Reading a minibinder's interface with FlgB

The target, bacterial flagellar basal body rod protein FlgB: MSLFYGNGVALTEKTLDLLWGRQNLTVNNIANVDTPNYKSKYLTFENELLHRISTAEQGGRKKVAIGNAIQSQRARIHSTKNESSRLDGNNVDMDQEQVELVKTTYAYQYMVNSVNNDLRRLMAAAKSF

The starting design, an 89-residue minibinder: SPEAERAFKSYLVTKLQIAVTALLGMAAVLGLDVDVRAIRRMLRDGVRNIRTSDASPEELIDSVRDTIQTVNDIVDEADRRKRRRNHHQ

A model of the two together, with the target as the first chain:
């Protein structure tokens, strides 16, 4: 079993799950733009995941350690506590929510492009013999 | 080389799943009107084809690429339709 192959697939699948979760929070924030006292929520994972993988690479048993880091990564959901300028106590910032949607769209497009590149390389290898 | 064949097919199934799922996510983020059930059927049928076909490796790779391209075209067309409606506003 290839250590690199198993970890690469698991990482991509985990990243898709976390992006989907982030998207859902952004949609919920937007849906609650008129809900009194609503505080927007956001999801983080990239820095923590990168740190866990980097730490796992420095230790022994890298294959298992990287796999465990990926499998154990959870979404970290935070409620904002920003002071609201609105009379209803709602702190949803629509401009920021739109930025988050665009970033998520780019992440999805990157993943599709990555798969297309992988398949192009695989085809080149298959044709070389 | 039954082991190599299984690994190769598993790799293709995973890549197809990733690409189609990402395209569905993109459609959802953009609020696009796509037939999600039809796209999920295309994924299911593509996975079955990979697992059951006697086709050559090149043919299977091309089949996966074609499926991804078809889903991408569906999403692109829905995006173009939505932008045309918004232009009138």
């Amino acid at each position: 079993m290839s250590l690199f192959y198993g970890n690469g697939v698991a990482l991509t699948e985990k990243t898709l799950d976390l992006l989907w979760g982030r998207q859902n929070l952004t949609v919920n924030n937007i849906a609650n733009v008129d809900t009194p006292n609503y505080k927007s929520k956001y999801l983080t994972f990239e820095n923590e995941l990168l740190h866990r993988i980097s730490t796992a690479e420095q230790g022994g048993r890298k294959k298992v350690a990287i796999g465990n880091a990926i499998q154990s990564q959870r979404a970290r959901i935070h409620s904002t506590k920003n002071e609201s300028s609105r009379l209803d106590g709602n702190n949803v910032d629509m401009d920021q929510e739109q930025v988050e949607l665009v970033k998520t769209t780019y992440a999805y497009q990157y993943m599709v492009n990555s798969v297309n590149n992988d398949l192009r390389r695989l085809m080149a290898a298959a044709k070389s013999f | 080389s039954p082991e190599a064949e299984r690994a190769f097919k598993s790799y293709l199934v995973t890549k197809l799943q990733i690409a189609v799922t990402a395209l569905l996510g993109m459609a959802a983020v953009l609020g696009l009107d796509v037939d999600v059930r039809a796209i999920r059927r295309m994924l299911r049928d593509g996975v079955r084809n990979i697992r059951t076909s006697d086709a050559s490796p090149e043919e299977l790779i091309d089949s996966v690429r074609d499926t991804i391209q078809t889903v991408n075209d569906i999403v692109d067309e829905a995006d173009r339709r939505k932008r045309r409606r918004n232009h009138h506003q």

The site is a mostly helical, largely nonpolar surface of FlgB. The binder's first helix runs from target Leu122, past Val115 and Val112, to Tyr108 and Gln23, and binder Lys15 forms a salt bridge with target Asp118. The binder's third helix covers target Leu119, Leu122, Met123 and Ala126.

The structures here are computed, so every effect on binding is a prediction, not a measurement. Each candidate is made from and compared with the reference, the best design so far.

Problem: What do L23H and M26V do together?

Solution: Predicted binding is weaker. Binder His23 still meets target Val112, but puts a polar ring where leucine offers a nonpolar match. The shorter binder Val26 keeps target Gln109 and loses Tyr108. Either change could be responsible, and neither is kept.

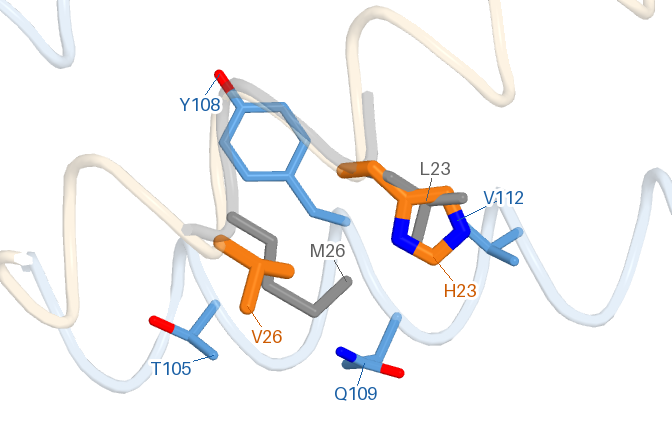
M26V and L23H near target Tyr108, Gln109 and Val112, with old side chains gray, new ones orange and target residues blue. Dashes in these pictures mark polar contacts in a single prediction; the text counts only contacts that most of the models share.

Problem: How does a candidate with G25L and D62W fare?

Solution: The pair is expected to hurt. Binder Gly25 only grazes the target, whereas leucine packs against target Leu16, Trp20 and Tyr108, and binder Ala28 gains target Trp20. Binder Trp62 lies on target Met123, as the aspartate does. The added contacts do not explain the setback, and both mutations are dropped.

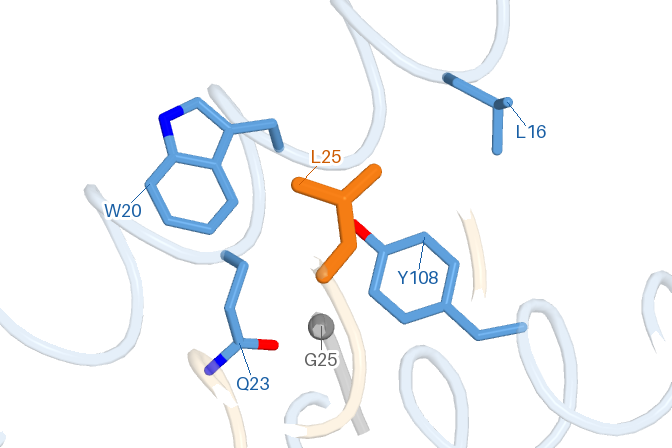
G25L beside target Leu16, Trp20, Gln23 and Tyr108.

Problem: What follows from F8Q?

Solution: Predicted binding is much weaker, and the binder can no longer be placed reliably on FlgB. In the reference, binder Phe8 rests on target Leu122. A polar amide probably cannot replace the ring's broad hydrophobic surface, so phenylalanine stays.

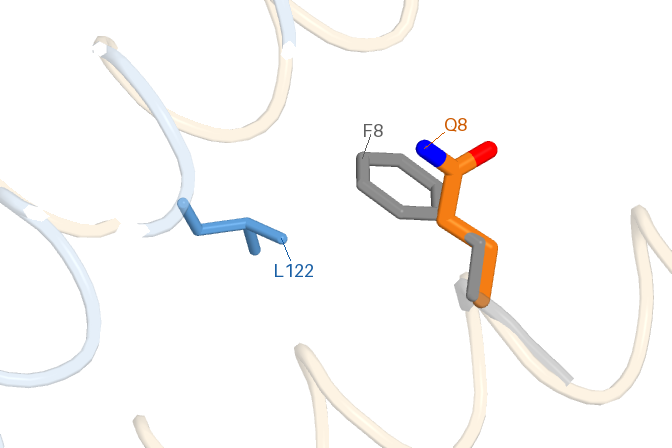
F8Q, laid onto the reference pose, beside target Leu122.

Problem: What is the effect of S10I with L23F?

Solution: They are expected to hurt badly, and no trustworthy complex emerges. Binder Ser10 only brushes target Tyr5, while binder Leu23 packs on target Val112. A rigid ring may crowd that valine, or a branched isoleucine may fit poorly near the tyrosine. The reference stands.

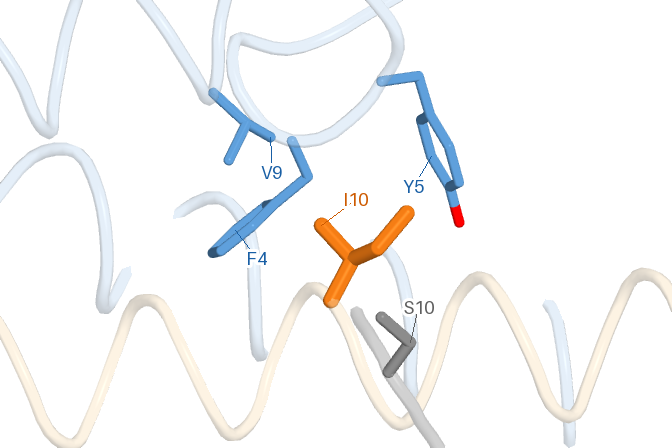
S10I near target Phe4, Tyr5 and Val9.

Problem: How do I18E and I61V change things?

Solution: Predicted binding is far weaker. Binder Ile18 sits among target Thr12, Leu16 and Val115, but glutamate makes only glancing contact with Val115. Binder Val61 keeps the isoleucine's partners, target Leu122 and Met123. Charge in a mostly nonpolar pocket is the likelier cause, though it is not tested alone. Both are discarded.

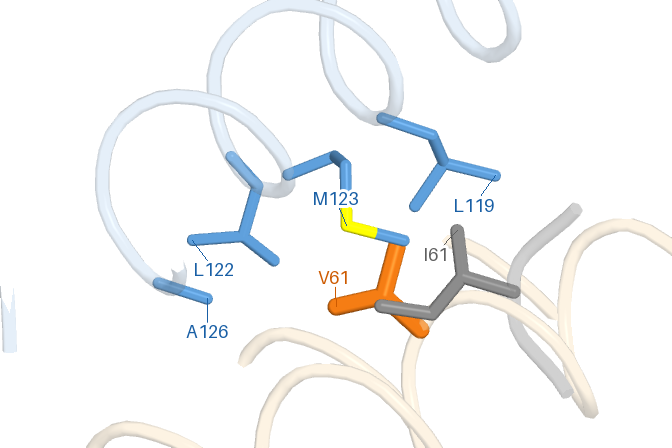
I61V among target Leu119, Leu122, Met123 and Ala126.

Problem: What happens with A19D?

Solution: This mutation is expected to hurt severely, leaving the binder's position uncertain. Binder Ala19 fits against target Val115. Aspartate would press a larger, charged group onto that nonpolar side chain, probably shedding water without finding a partner. Alanine remains.

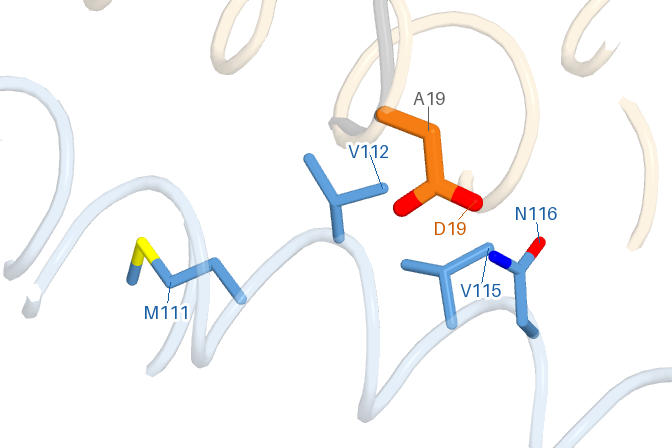
A19D, laid onto the reference pose, near target Met111, Val112, Val115 and Asn116.

Problem: Where do L30T and V64L leave the design?

Solution: They leave it with weaker predicted binding. Binder Thr30 packs on target Thr105 and binder Leu64 on target Leu119, where the original residues make only slight contact. Binder Thr21 also gains target Leu16. These gains do not account for the result, and the candidate is set aside.

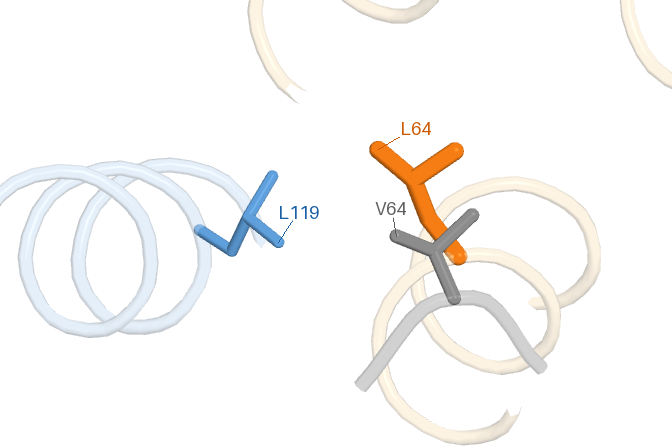
V64L beside target Leu119.

Problem: What does E58S do?

Solution: Predicted binding is about the same. Binder Glu58 lies against target Met123 and Ala126, and serine keeps only Met123. Neither the charge nor the longer reach seems to matter much here. With nothing gained, glutamate stays.

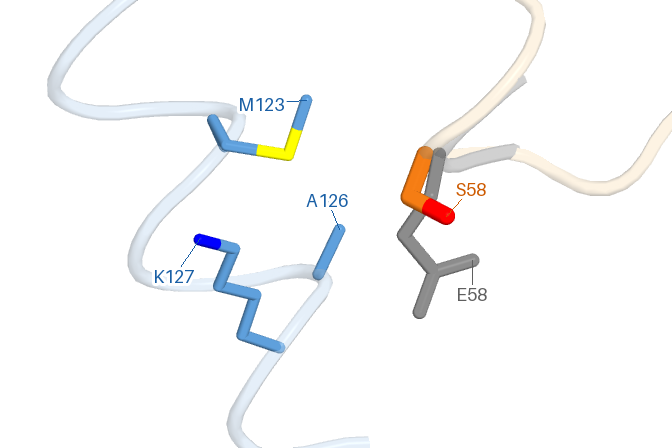
E58S near target Met123, Ala126 and Lys127.

Problem: What comes of combining A22W and E58I?

Solution: The combination is expected to hurt. Binder Ala22 meets target Tyr108, and tryptophan extends to target Thr12, Leu16, Leu19 and Met111 as well. Binder Ile58 keeps target Met123 and trades Ala126 for Lys127. The large ring might strain the fit between helices, but the contacts alone give no cause. Neither mutation is retained.

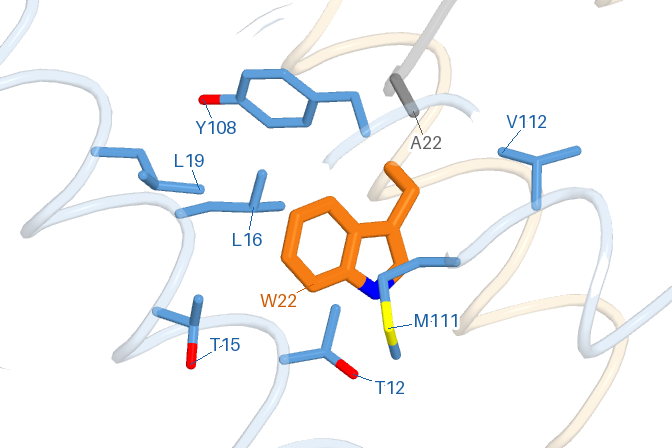
A22W among target Thr12, Leu16, Leu19, Tyr108 and Met111.

Problem: How does D62A compare with the reference?

Solution: There is no appreciable change in predicted binding. Binder Asp62 packs on target Met123, which alanine hardly reaches, so this contact appears to contribute little. The reference keeps its aspartate.

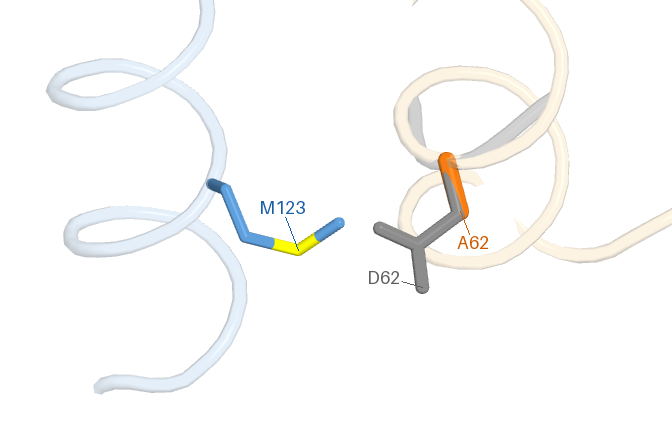
D62A beside target Met123.

Problem: What do Y11F and K15L bring?

Solution: They bring much weaker predicted binding, with no dependable pose. Binder Tyr11 packs on target Leu122, and phenylalanine keeps its ring without the hydroxyl. Binder Lys15 lies on target Val115 and pairs with Asp118, a salt bridge leucine cannot make. That loss is the more obvious suspect, though the pair cannot settle it. Both are rejected.

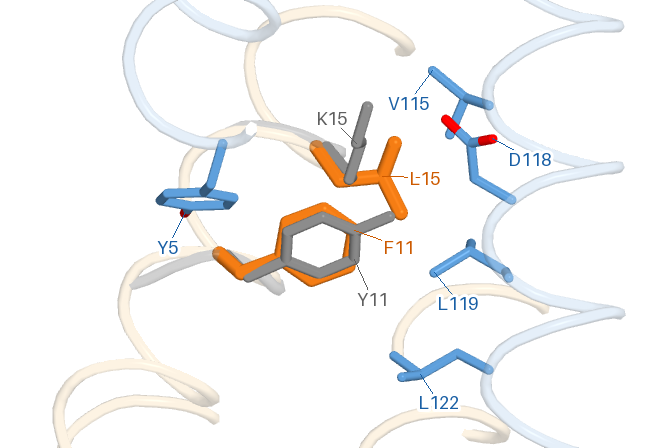
Y11F and K15L, laid onto the reference pose, near target Val115, Asp118 and Leu122.

Problem: What is the result of G25N?

Solution: Predicted binding is stronger. Where binder Gly25 scarcely touches the target, asparagine packs on target Trp20 and Tyr108 and hydrogen bonds to the tyrosine. Its amide plausibly suits these aromatics, each of which carries a polar group. Elsewhere, binder Tyr11 gains target Phe4 and Val9, binder Thr14 gains target Glu13, and binder Val29 loses target Tyr108. This candidate becomes the reference.

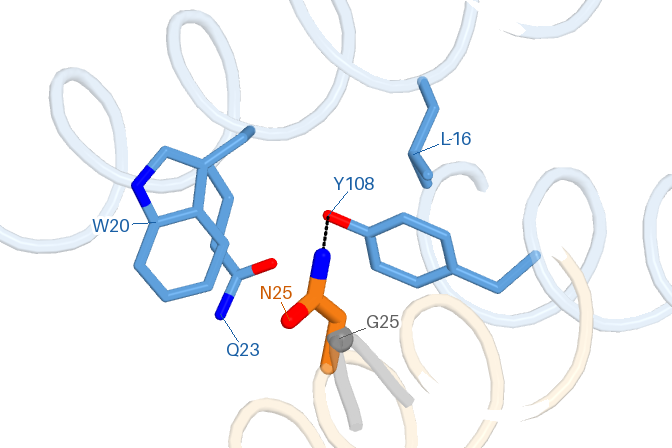
G25N beside target Leu16, Trp20, Gln23 and Tyr108.

Problem: How does the design respond to K15G and L30F?

Solution: Together they are expected to hurt greatly, and the modeled complex is unreliable. Glycine removes binder Lys15's packing on target Val115 and its salt bridge to Asp118, and tends to loosen a helix. Phenylalanine adds bulk where binder Leu30 now meets target Thr105. The blame cannot be divided, and neither is kept.

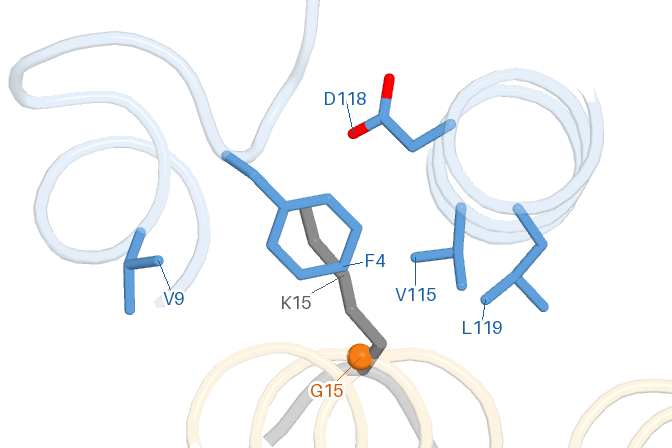
K15G near target Val115, Asp118 and Leu119.

Problem: What about K15Y?

Solution: Predicted binding is far weaker, with no credible placement of the binder. Tyrosine offers nonpolar surface for target Val115 but no positive charge for Asp118. This single mutation shows that binder Lys15 matters in the models, and the missing salt bridge would fit the leucine and glycine candidates too. Lysine stays.

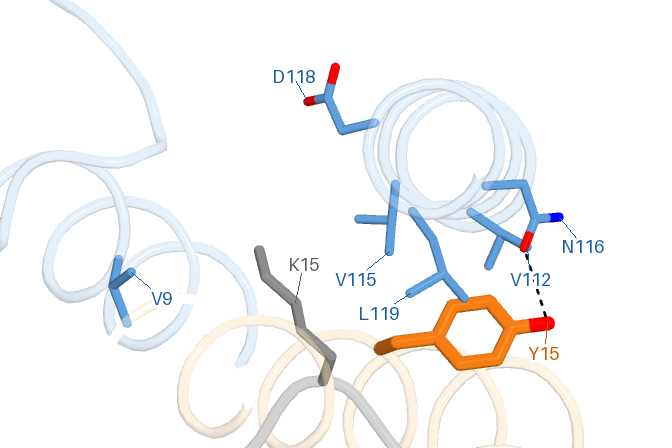
K15Y near target Val112, Val115, Asp118 and Leu119.

Problem: What do A4L and N25H change?

Solution: Predicted binding holds roughly level. Binder Leu4 packs on target Phe4, which alanine only skims. Binder His25 keeps target Trp20 and Tyr108 without the hydrogen bond, and binder Val29 regains Tyr108. That bond may be dispensable, or the new packing may offset its loss. The reference is unchanged.

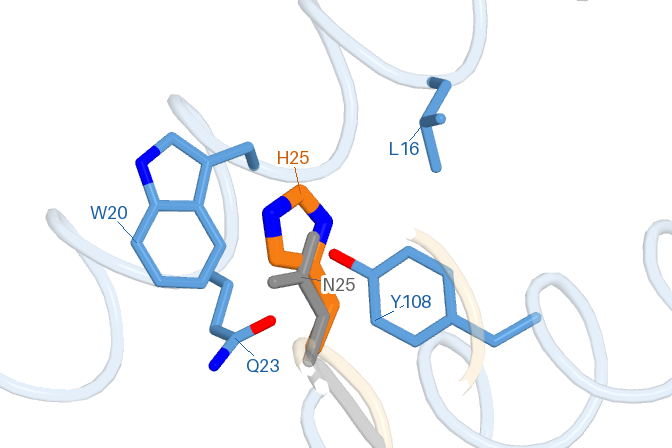
N25H beside target Leu16, Trp20, Gln23 and Tyr108.

Problem: What does N25A do?

Solution: It is expected to hurt. Binder Ala25 still touches target Tyr108 but gives up the hydrogen bond and target Trp20. Binder Tyr11 and Thr14 lose the contacts that came with asparagine, although binder Val64 gains target Leu119. Position 25 seems to favor a polar side chain long enough to reach both aromatics, so asparagine remains.

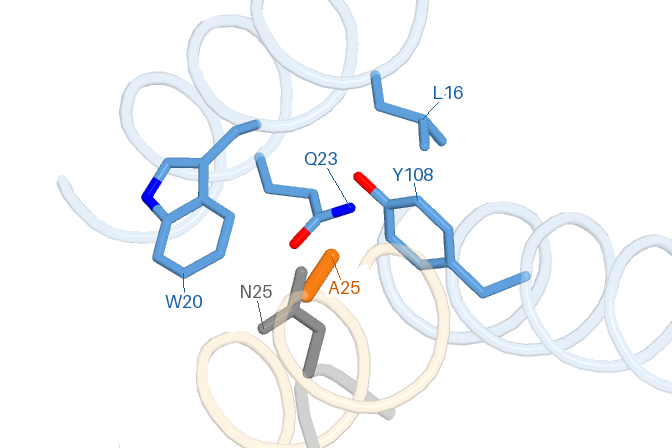
N25A beside target Leu16, Trp20, Gln23 and Tyr108.

Problem: How do I18T and V64L fare as a pair?

Solution: They make little difference to predicted binding. Binder Thr18 keeps target Thr12 and Val115 but loses Glu13, which the isoleucine now touches. Binder Leu64 again packs on target Leu119. Branched, uncharged threonine seems tolerable in this pairing, consistent with charge being the trouble in the glutamate candidate. Neither mutation is adopted.

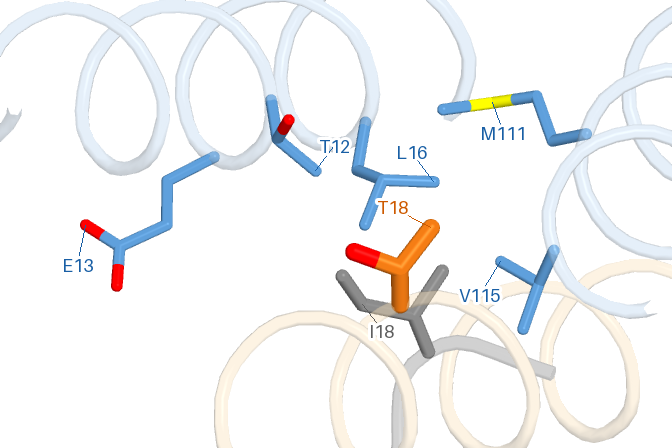
I18T among target Thr12, Glu13, Leu16 and Val115.

Problem: What is the outcome of M26K with V29A?

Solution: Predicted binding is much stronger. Binder Lys26 keeps the methionine's packing on target Thr105 and Tyr108, and now hydrogen bonds to Gln109. Binder Ala29 retains target Gln23 but releases Leu101 and Thr105. Binder Asn25 loses its hydrogen bond to target Tyr108 and gains one, involving the backbone, with target Gln23. Farther away, binder Ala7 gains target Phe4 and binder Thr14 loses target Glu13.

Lysine's long chain and polar tip may suit this mixed surface, and alanine may let the helix settle, but neither is tested alone. Both are carried forward.

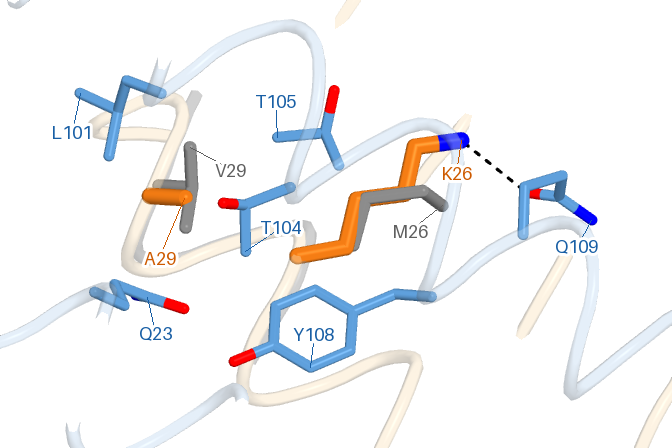
M26K and V29A near target Gln23, Leu101, Thr105, Tyr108 and Gln109.

The best design overall carries G25N, M26K and V29A. Its interface is modeled with confidence, and its predicted binding is much stronger than that of the starting design.

Its sequence: SPEAERAFKSYLVTKLQIAVTALLNKAAALGLDVDVRAIRRMLRDGVRNIRTSDASPEELIDSVRDTIQTVNDIVDEADRRKRRRNHHQ

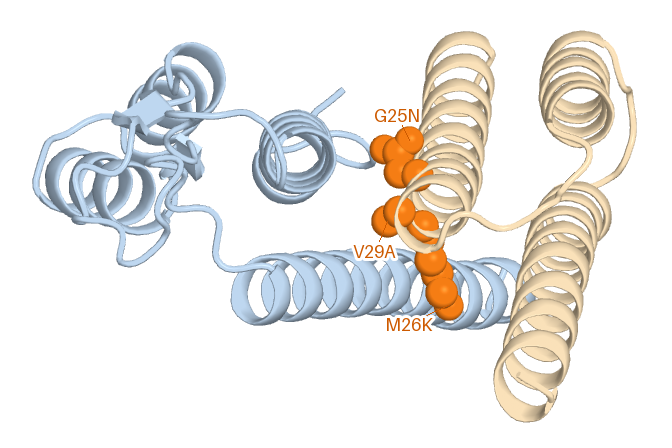
The final complex, with the target pale blue, the binder pale orange and side chains that differ from the start as orange spheres.

The predictions favor a binder whose first helix carries the interface. That means an aromatic Phe8 on target Leu122, a positive Lys15 for target Asp118, and a small, nonpolar Ala19 against target Val115. Binder Tyr11, Ala22 and Leu23 and an uncharged, branched residue at 18 complete this face, though the evidence for them comes from paired mutations.

Toward target Trp20, Gln23, Tyr108 and Gln109, the models prefer polar groups that can also pack: asparagine at binder position 25, and lysine at 26 together with alanine at 29. The third helix covers target Leu119 through Ala126, with binder positions 58 and 62 each tolerating a smaller side chain.

The predictions argue against acidic residues facing target Val115, against replacing binder Phe8 with a polar residue, and against removing the Lys15 charge. They also discourage adding bulk merely to touch more of FlgB, since several candidates gain contacts yet are expected to bind more weakly.